Refining a minibinder against UPF0125 protein SALB1_3432

The starting design is a 73-residue helical minibinder that rests two helices against UPF0125 protein SALB1_3432, from an unclassified Salinisphaera. The structures and outcomes here all come from computer prediction, with no binding measured.

Target: MKQVDVVFALPGRCWRESVRIQAHATAAQVANASGLDAVCRAETGQAPSAYGVYGRKIGGEQVIADGQRLELYRPLTADPRERRRRRAGTDGAAPTA

Starting design: SNLSEEEEEDAEDLFEIFMDYLGAMMIQEVKNKSLEESTQYVRNIVKSFLKGEGYSDAVKERVVQRMIARIKA

Modelled complex:
């Protein structure tokens, strides 16, 4: 058995769950046991697009070590160039936070 | 170091995107970490998400610096 934390974020919101699971559990299995992959799907309409440990992307088949923190990443829909184009094209409209 | 005007704009836009995308997670995960550990965590995020996107290392480091200034301020 191992103990793994799982985290998932939206703008201004963060969920954290701790799960106890078999030592061979992969990132995908840990995410499922935490319920946070379901939160991601409920909040964004999609499963997490990627997983990470300490900011490094990992595969869903990678085994998570005891005491690691699994990060669930929602799909990223914004492009830097699209944000810049929006600001340039709407300089008369205040951005909404 | 001296980034071009476009590179400075890229760094600013990427900083805003990352803060919106993962800001809440980063703030929670670094609050009990040293500045050094926090910087490496943020650097891992920036490098992982910008891999293959064509940004220079200088731009990536500028983004890291802006994010650390925000979350450790």
């Amino acid at each position: 058995m191992k103990q793994v934390d799982v985290v998932f974020a939206l703008p201004g919101r963060c969920w954290r769950e701790s799960v106890r699971i078999q030592a061979h559990a992969t990132a995908a299995q840990v995410a499922n046991a935490s319920g946070l992959d379901a939160v991601c799907r409920a909040e964004t309409g999609q499963a997490p697009s990627a997983y990470g440990v300490y900011g490094r992307k990992i595969g869903g088949e990678q085994v998570i070590a005891d005491g690691q923190r699994l990060e669930l990443y929602r799909p990223l829909t914004a492009d830097p160039r699209e944000r810049r184009r929006r600001r340039a094209g709407t300089d008369g409209a205040a951005p909404t936070a | 170091s001296n980034l071009s005007e476009e590179e400075e704009e890229d760094a600013e836009d990427l900083f805003e995107i990352f803060m919106d995308y993962l800001g809440a997670m980063m703030i929670q995960e670094v609050k009990n970490k040293s500045l050094e550990e926090s910087t490496q965590y943020v650097r891992n995020i920036v490098k992982s998400f910008l891999k293959g996107e064509g940004y220079s290392d200088a731009v990536k480091e500028r983004v890291v610096q802006r994010m650390i200034a925000r979350i450790k301020a």

Binder helix 1 runs from the target's arginine-rich helix, around R84, past loop residue L76 to the strands bearing V7, R69 and Y73. Helix 2 lies along the target's Y54–K57 loop. Each trial alters the running best, initially this design, and its swaps carry forward only if predicted binding improves.

Trial 1 makes L22H, E29Q and Y55F. By the model's reckoning, the variant is a weaker binder than the running best. Binder position 29 trades its salt bridge with target R69 for hydrogen bonds to R69 and E71, while H22 puts a more polar group against target Y73. Position 55 only grazes the target either way, and the cause is unresolved.

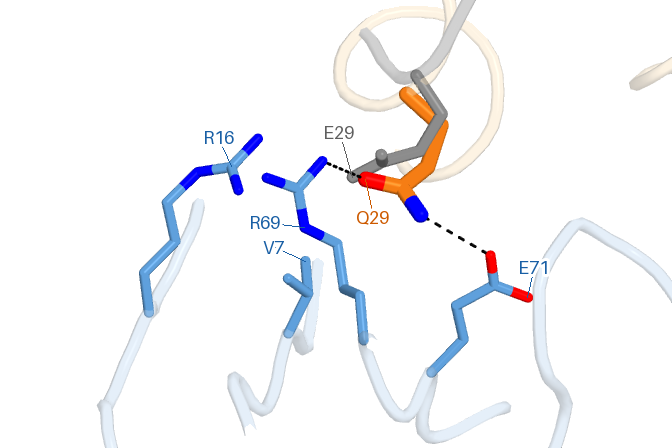
E29Q near target V7, R16, R69 and E71, with the old side chain gray, the new one orange and target residues blue. The close-ups each come from a single predicted structure, whose polar contacts are dashed; the description keeps to bonds found in a majority of the models.

Trial 2 makes E29F. With it in place, predicted binding is stronger than for the running best. The salt bridge to target R69 gives way to packing against R69 and Y54, suggesting that covering this patch matters more than pairing its charge. E29F is kept.

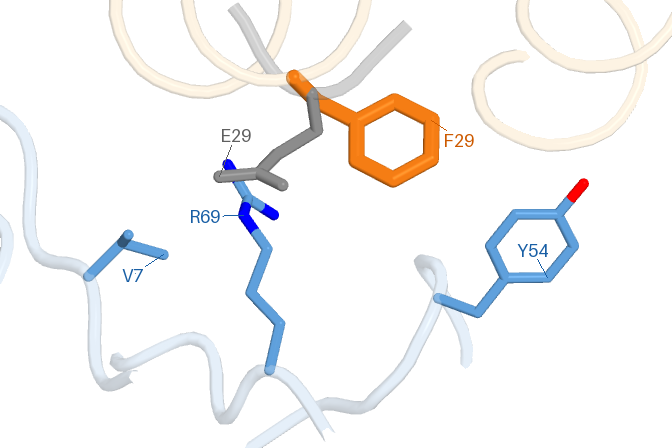
E29F near target V7, Y54 and R69.

Trial 3 makes I45F and F49I. If these go ahead, the running best is expected to remain by far the better binder. Binder I45 sits against target G55, sharing a backbone hydrogen bond, and F49 rests on target K57 and Y73. The variant has no reliable placement; perhaps this close fit cannot accept the redistributed bulk.

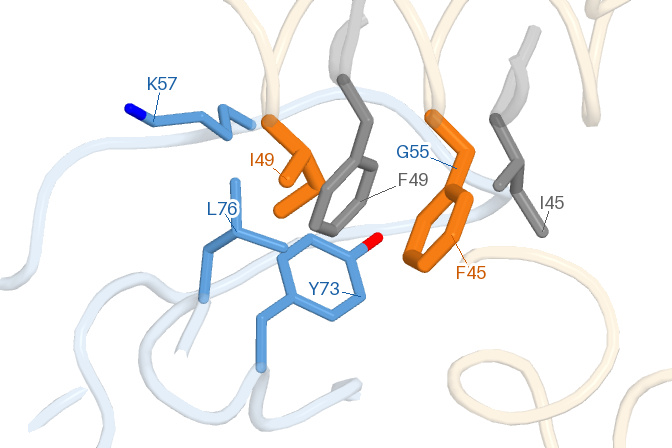
I45F and F49I near target G55, K57, Y73 and L76.

Trial 4 makes E9D and Y41N. With these, the binder is predicted to hold the target much less firmly, and its position becomes uncertain. Binder E9 pairs with target R87, while Y41 covers target Y54, G55 and E71 and hydrogen-bonds to R69 and E71. Both replacements are shorter and may fall short of those partners.

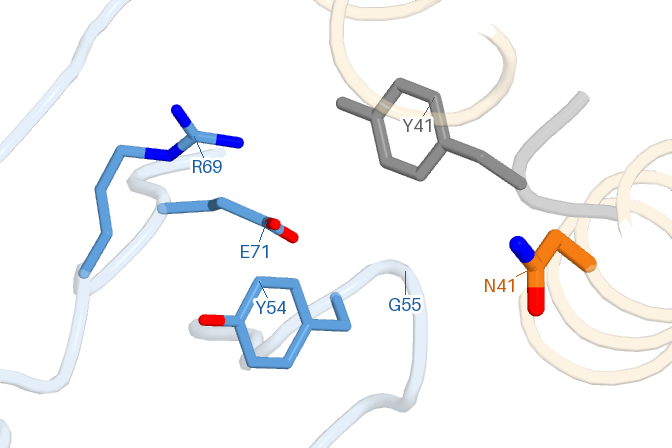
Y41N near target Y54, G55, R69 and E71.

Trial 5 makes E37W and E53L. Of the two designs, the better predicted binder is the running best, by a wide margin. Binder position 37 loses its backbone hydrogen bond with target Y54, and L53 cannot keep the salt bridge to target R81. Neither hydrophobic replacement finds compensating packing.

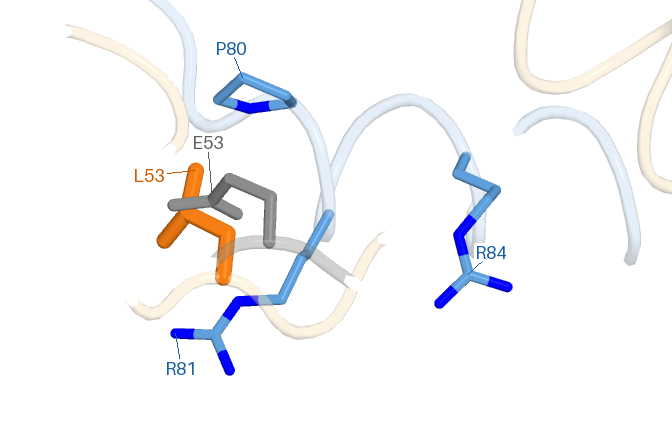
E53L near target P80, R81 and R84.

Trial 6 makes D13E, E16G and Q28W. The model reckons this variant a much weaker binder. Binder W28 spreads over target V7, C14, R16 and R69, but drops the hydrogen bond to R69. Positions 13 and 16 lose salt bridges to target R87 and R83, which, with glycine's tendency to loosen helices, may outweigh the added packing.

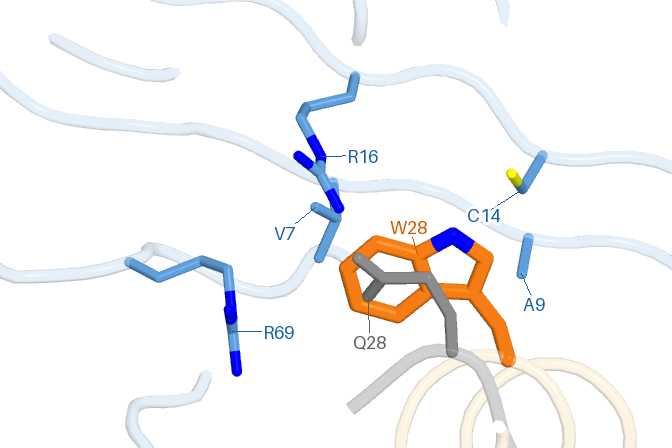
Q28W near target V7, A9, C14, R16 and R69.

Trial 7 makes E9G, Y21S and Q28E. With these in place, computed binding is stronger. Binder S21 leaves target R74, stays against L76 and hydrogen-bonds to the backbone and side chain of T77. Binder E28 gains a salt bridge to target R16. G9 gives up its bridge to target R87, but binder D10 forms one. The smaller residue at 21 may let helix 1 settle closer, since binder I17 now reaches target L76 and A78. All three swaps are kept, with the credit undivided.

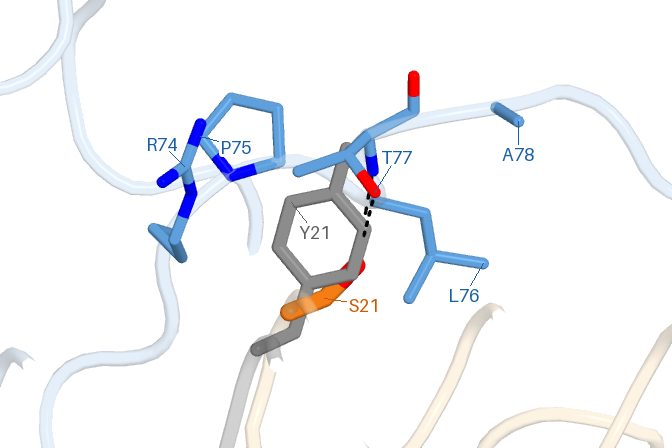
Y21S near target R74, P75, L76, T77 and A78.

Trial 8 makes M25I. If it goes ahead, the running best is expected to be roughly matched as a binder. Isoleucine loses contact with target F8 but still packs against V7, E71 and Y73, so either hydrophobic shape seems to serve. M25 stays.

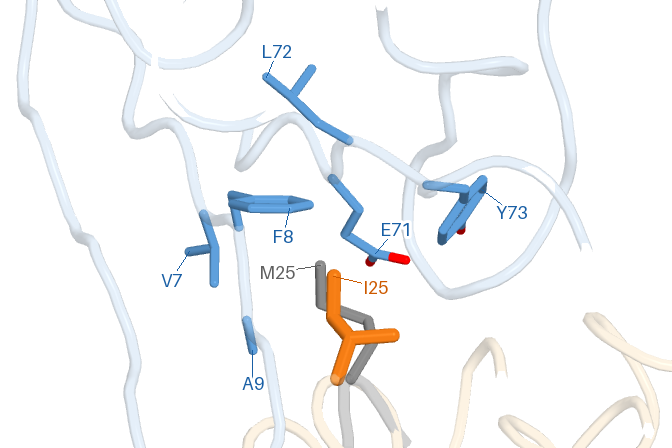
M25I near target V7, F8, A9, E71, L72 and Y73.

Trial 9 makes K72M. With it, the binder is predicted to hold the target less firmly. This helix 3 position has no lasting target contact in either form. Binder F18 slips off target L76, but the contacts do not explain why.

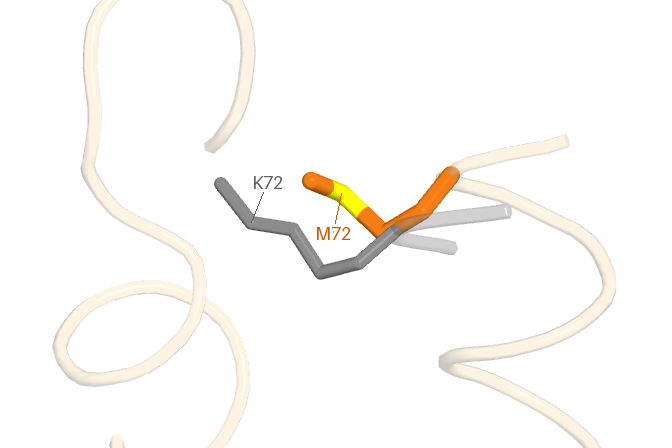
K72M, with no target residue close enough to draw.

Trial 10 makes D13N and F49Y. Between variant and running best, the prediction heavily favors the running best. Neutral N13 loses the salt bridge to target R87. Binder Y49 hydrogen-bonds to target S49 and packs on Y73 and L76, but leaves K57, while binder N44 loosens from the neighboring loop. The new hydroxyl may pull the ring out of place.

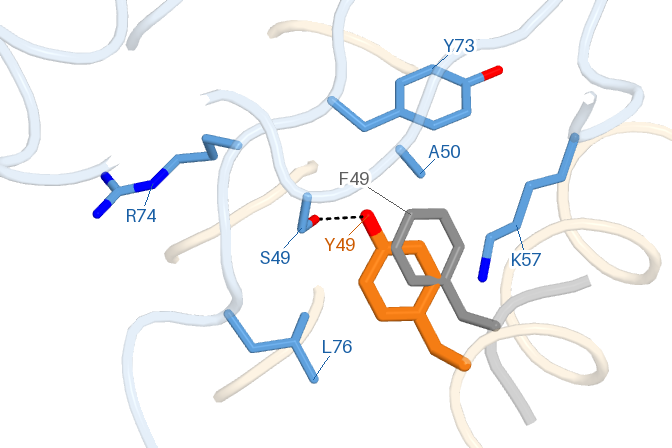
F49Y near target S49, A50, K57, Y73, R74 and L76.

Trial 11 makes D10E, L22V and Y41Q. By the model's reckoning, the variant binds far more weakly, with no dependable pose. Binder D10 bridges target R84 and R87, and L22 packs against target Y73 and L76, so changing their lengths may spoil both fits. Glutamine at 41, like asparagine earlier, lacks a ring to cover target Y54 and G55.

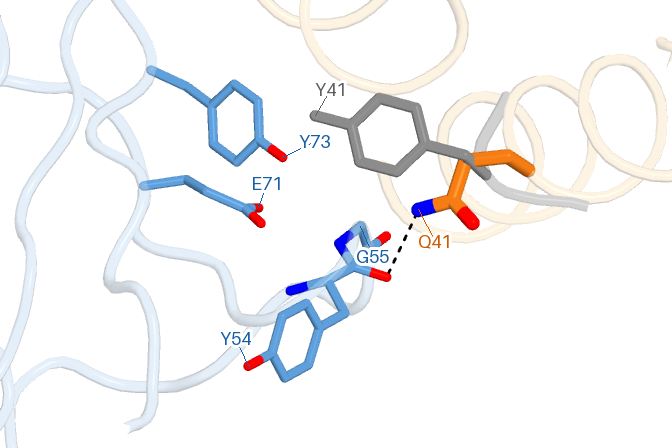
Y41Q near target Y54, G55, E71 and Y73.

Trial 12 makes S21D, E28P and F49I. With these in place, predicted binding is weaker. Binder D21 preserves the hydrogen bonds to target T77, but P28 loses the salt bridge to target R16 and may distort helix 1. Binder I49 shifts from target K57 toward L76. Since F49I does less harm in this company, I45F may have contributed to trial 3's larger drop.

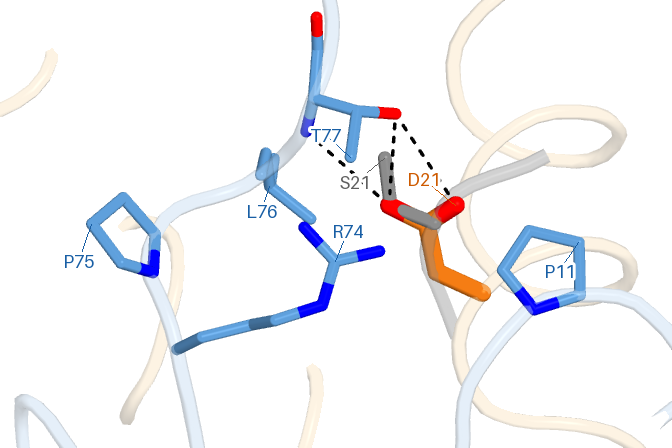
S21D near target P11, R74, P75, L76 and T77.

Trial 13 makes G9E, E37L and F49I. If these go ahead, the running best should, by prediction, stay well in front. Binder E9 only brushes target R84, L37 makes no lasting contact, and I49 again leaves target K57. As in trial 12, binder D10 and E16 lose bridges to target R87 and R83, hinting that the shared swap shifts the whole binder.

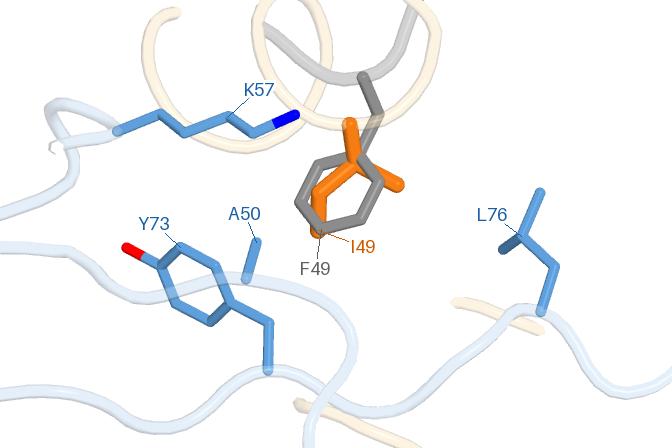
F49I near target A50, K57, Y73 and L76.

Trial 14 makes L22Y and I45Y. With these, the modelled hold on the target is much less firm. Binder Y22 adds packing and a hydrogen bond to the backbone of target R74, but position 45 loses its backbone bond with target G55. Binder F29 and N44 also release target Y54, so the larger rings may wedge this loop away.

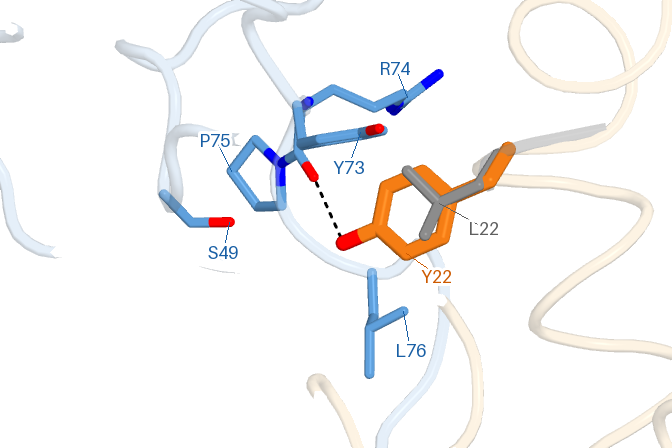
L22Y near target S49, Y73, R74, P75 and L76.

Trial 15 makes I17T, D20E and F49Y. Of the two designs, the running best is by far the better predicted binder. Binder T17 gains a hydrogen bond to target R83 but surrenders packing on L76 and A78. E20 trades target T77 for a salt bridge to R83, and Y49 leaves target K57 and Y73. New polar contacts apparently cannot repay the lost packing.

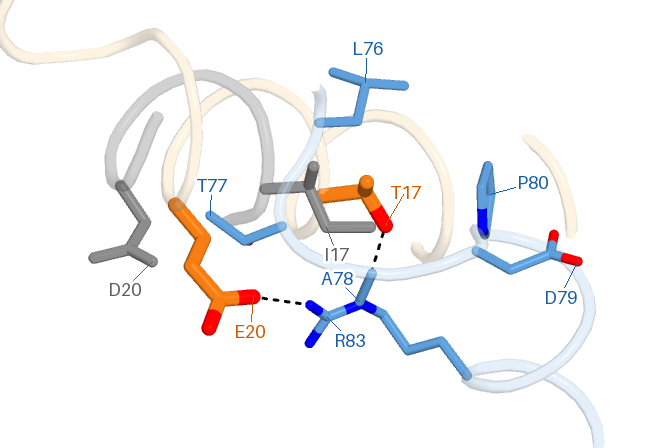
I17T and D20E near target L76, T77, A78, D79, P80 and R83.

Trial 16 makes M25I and F29M. The model reckons this variant a stronger binder. Binder I25 packs on target V7, F8, A9 and Y73, while M29 moves off target Y54 to lie against R69 and E71. Because M25I alone made little difference, the gain points to F29M, at least alongside I25; flexible methionine may fit these long side chains better. Both swaps are kept.

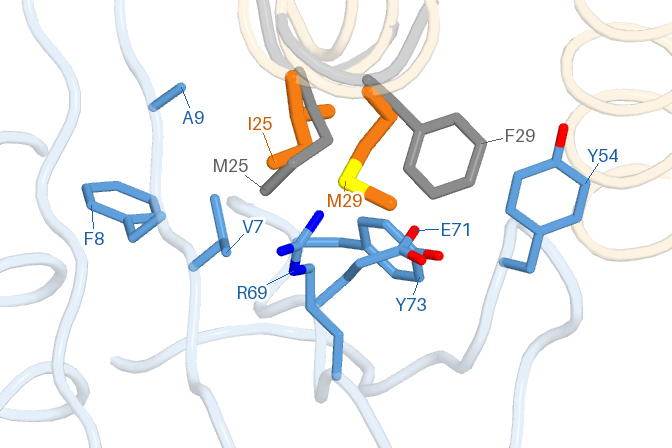
M25I and F29M near target V7, F8, A9, Y54, R69, E71 and Y73.

Trial 17 makes E6Q, I25E and F49A. With these in place, computed binding is far weaker and the pose unreliable. Binder Q6 lacks the charge that paired with target R87, E25 brings a charge to the hydrophobic patch at target V7, and A49 is probably too small to span target K57 and Y73. Any of these could be costly.

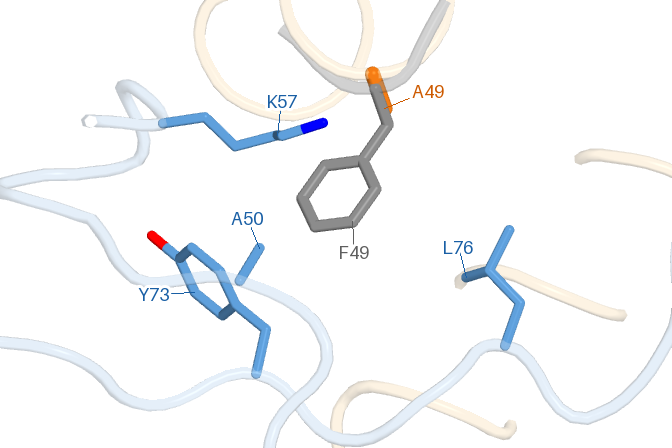
F49A near target A50, K57, Y73 and L76, with the variant laid onto the earlier design's pose.

Trial 18 makes S21D, I25M and M29E. If these go ahead, the running best is expected to remain the better binder. Binder D21 keeps its bonds to target T77, and M25 still covers target V7, F8 and A9. Binder E29 regains the salt bridge to target R69 but sits near the like charge of E71, which may help explain why hydrophobic residues fare better there.

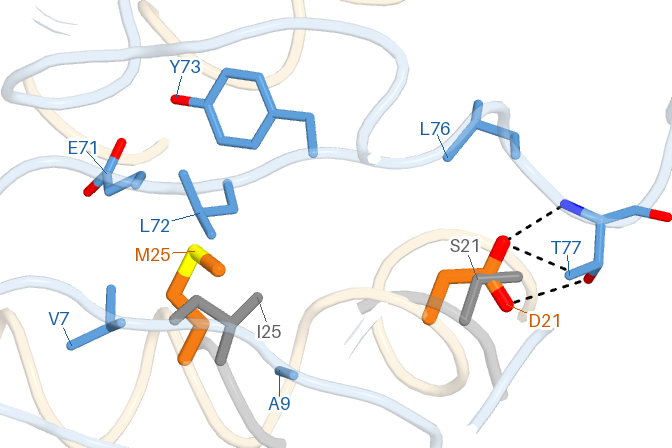
I25M and S21D near target V7, A9, E71, L72, Y73, L76 and T77.

Trial 19 makes F18Y, E37P and Y41R. With these, the binder is predicted to hold the target much less firmly. Binder Y18 still touches target L76, but P37 and R41 make no lasting contact, giving up target Y54, G55 and E71. Binder S21 also loses target T77. Proline may disturb helix 2, and arginine seems a poor substitute for the ring.

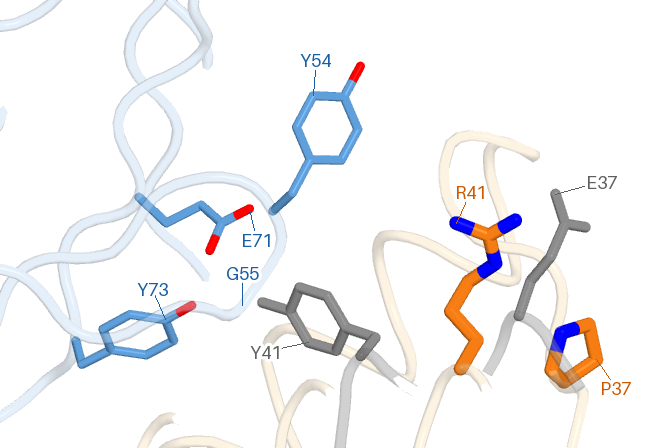
Y41R and E37P near target Y54, G55, E71 and Y73.

The best design overall comes from trial 16. It carries E9G, Y21S, M25I, Q28E and E29M, has a confidently modelled interface, and is predicted to bind far better than the start.

Final design: SNLSEEEEGDAEDLFEIFMDSLGAIMIEMVKNKSLEESTQYVRNIVKSFLKGEGYSDAVKERVVQRMIARIKA

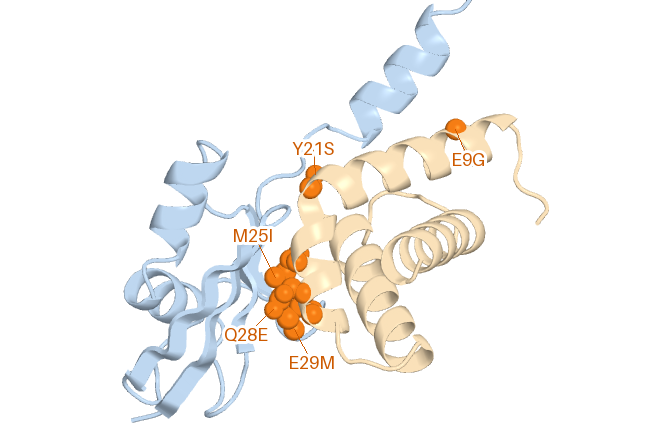
The final complex, target pale blue and binder pale orange, with side chains that differ from the start as orange spheres.

Against this target, the predictions favor a hydrophobic center with acidic edges. On binder helix 1, that means I17 and L22 around target L76, isoleucine or methionine at 25 over target V7, and methionine at 29 against target R69 and E71. A small polar residue at 21 suits target T77. Acidic binder residues at 6, 10, 13, 16, 28 and 53 meet the target's arginines.

On helix 2, the predictions favor keeping Y41, I45 and F49 along the target's Y54–K57 loop and Y73. Every variant altering them fares worse, though always with other swaps present. The things to avoid appear to be charge at 25 or 29, larger rings at 22 and 45, proline in the contacting helices, and new hydrogen bonds gained at the cost of existing packing.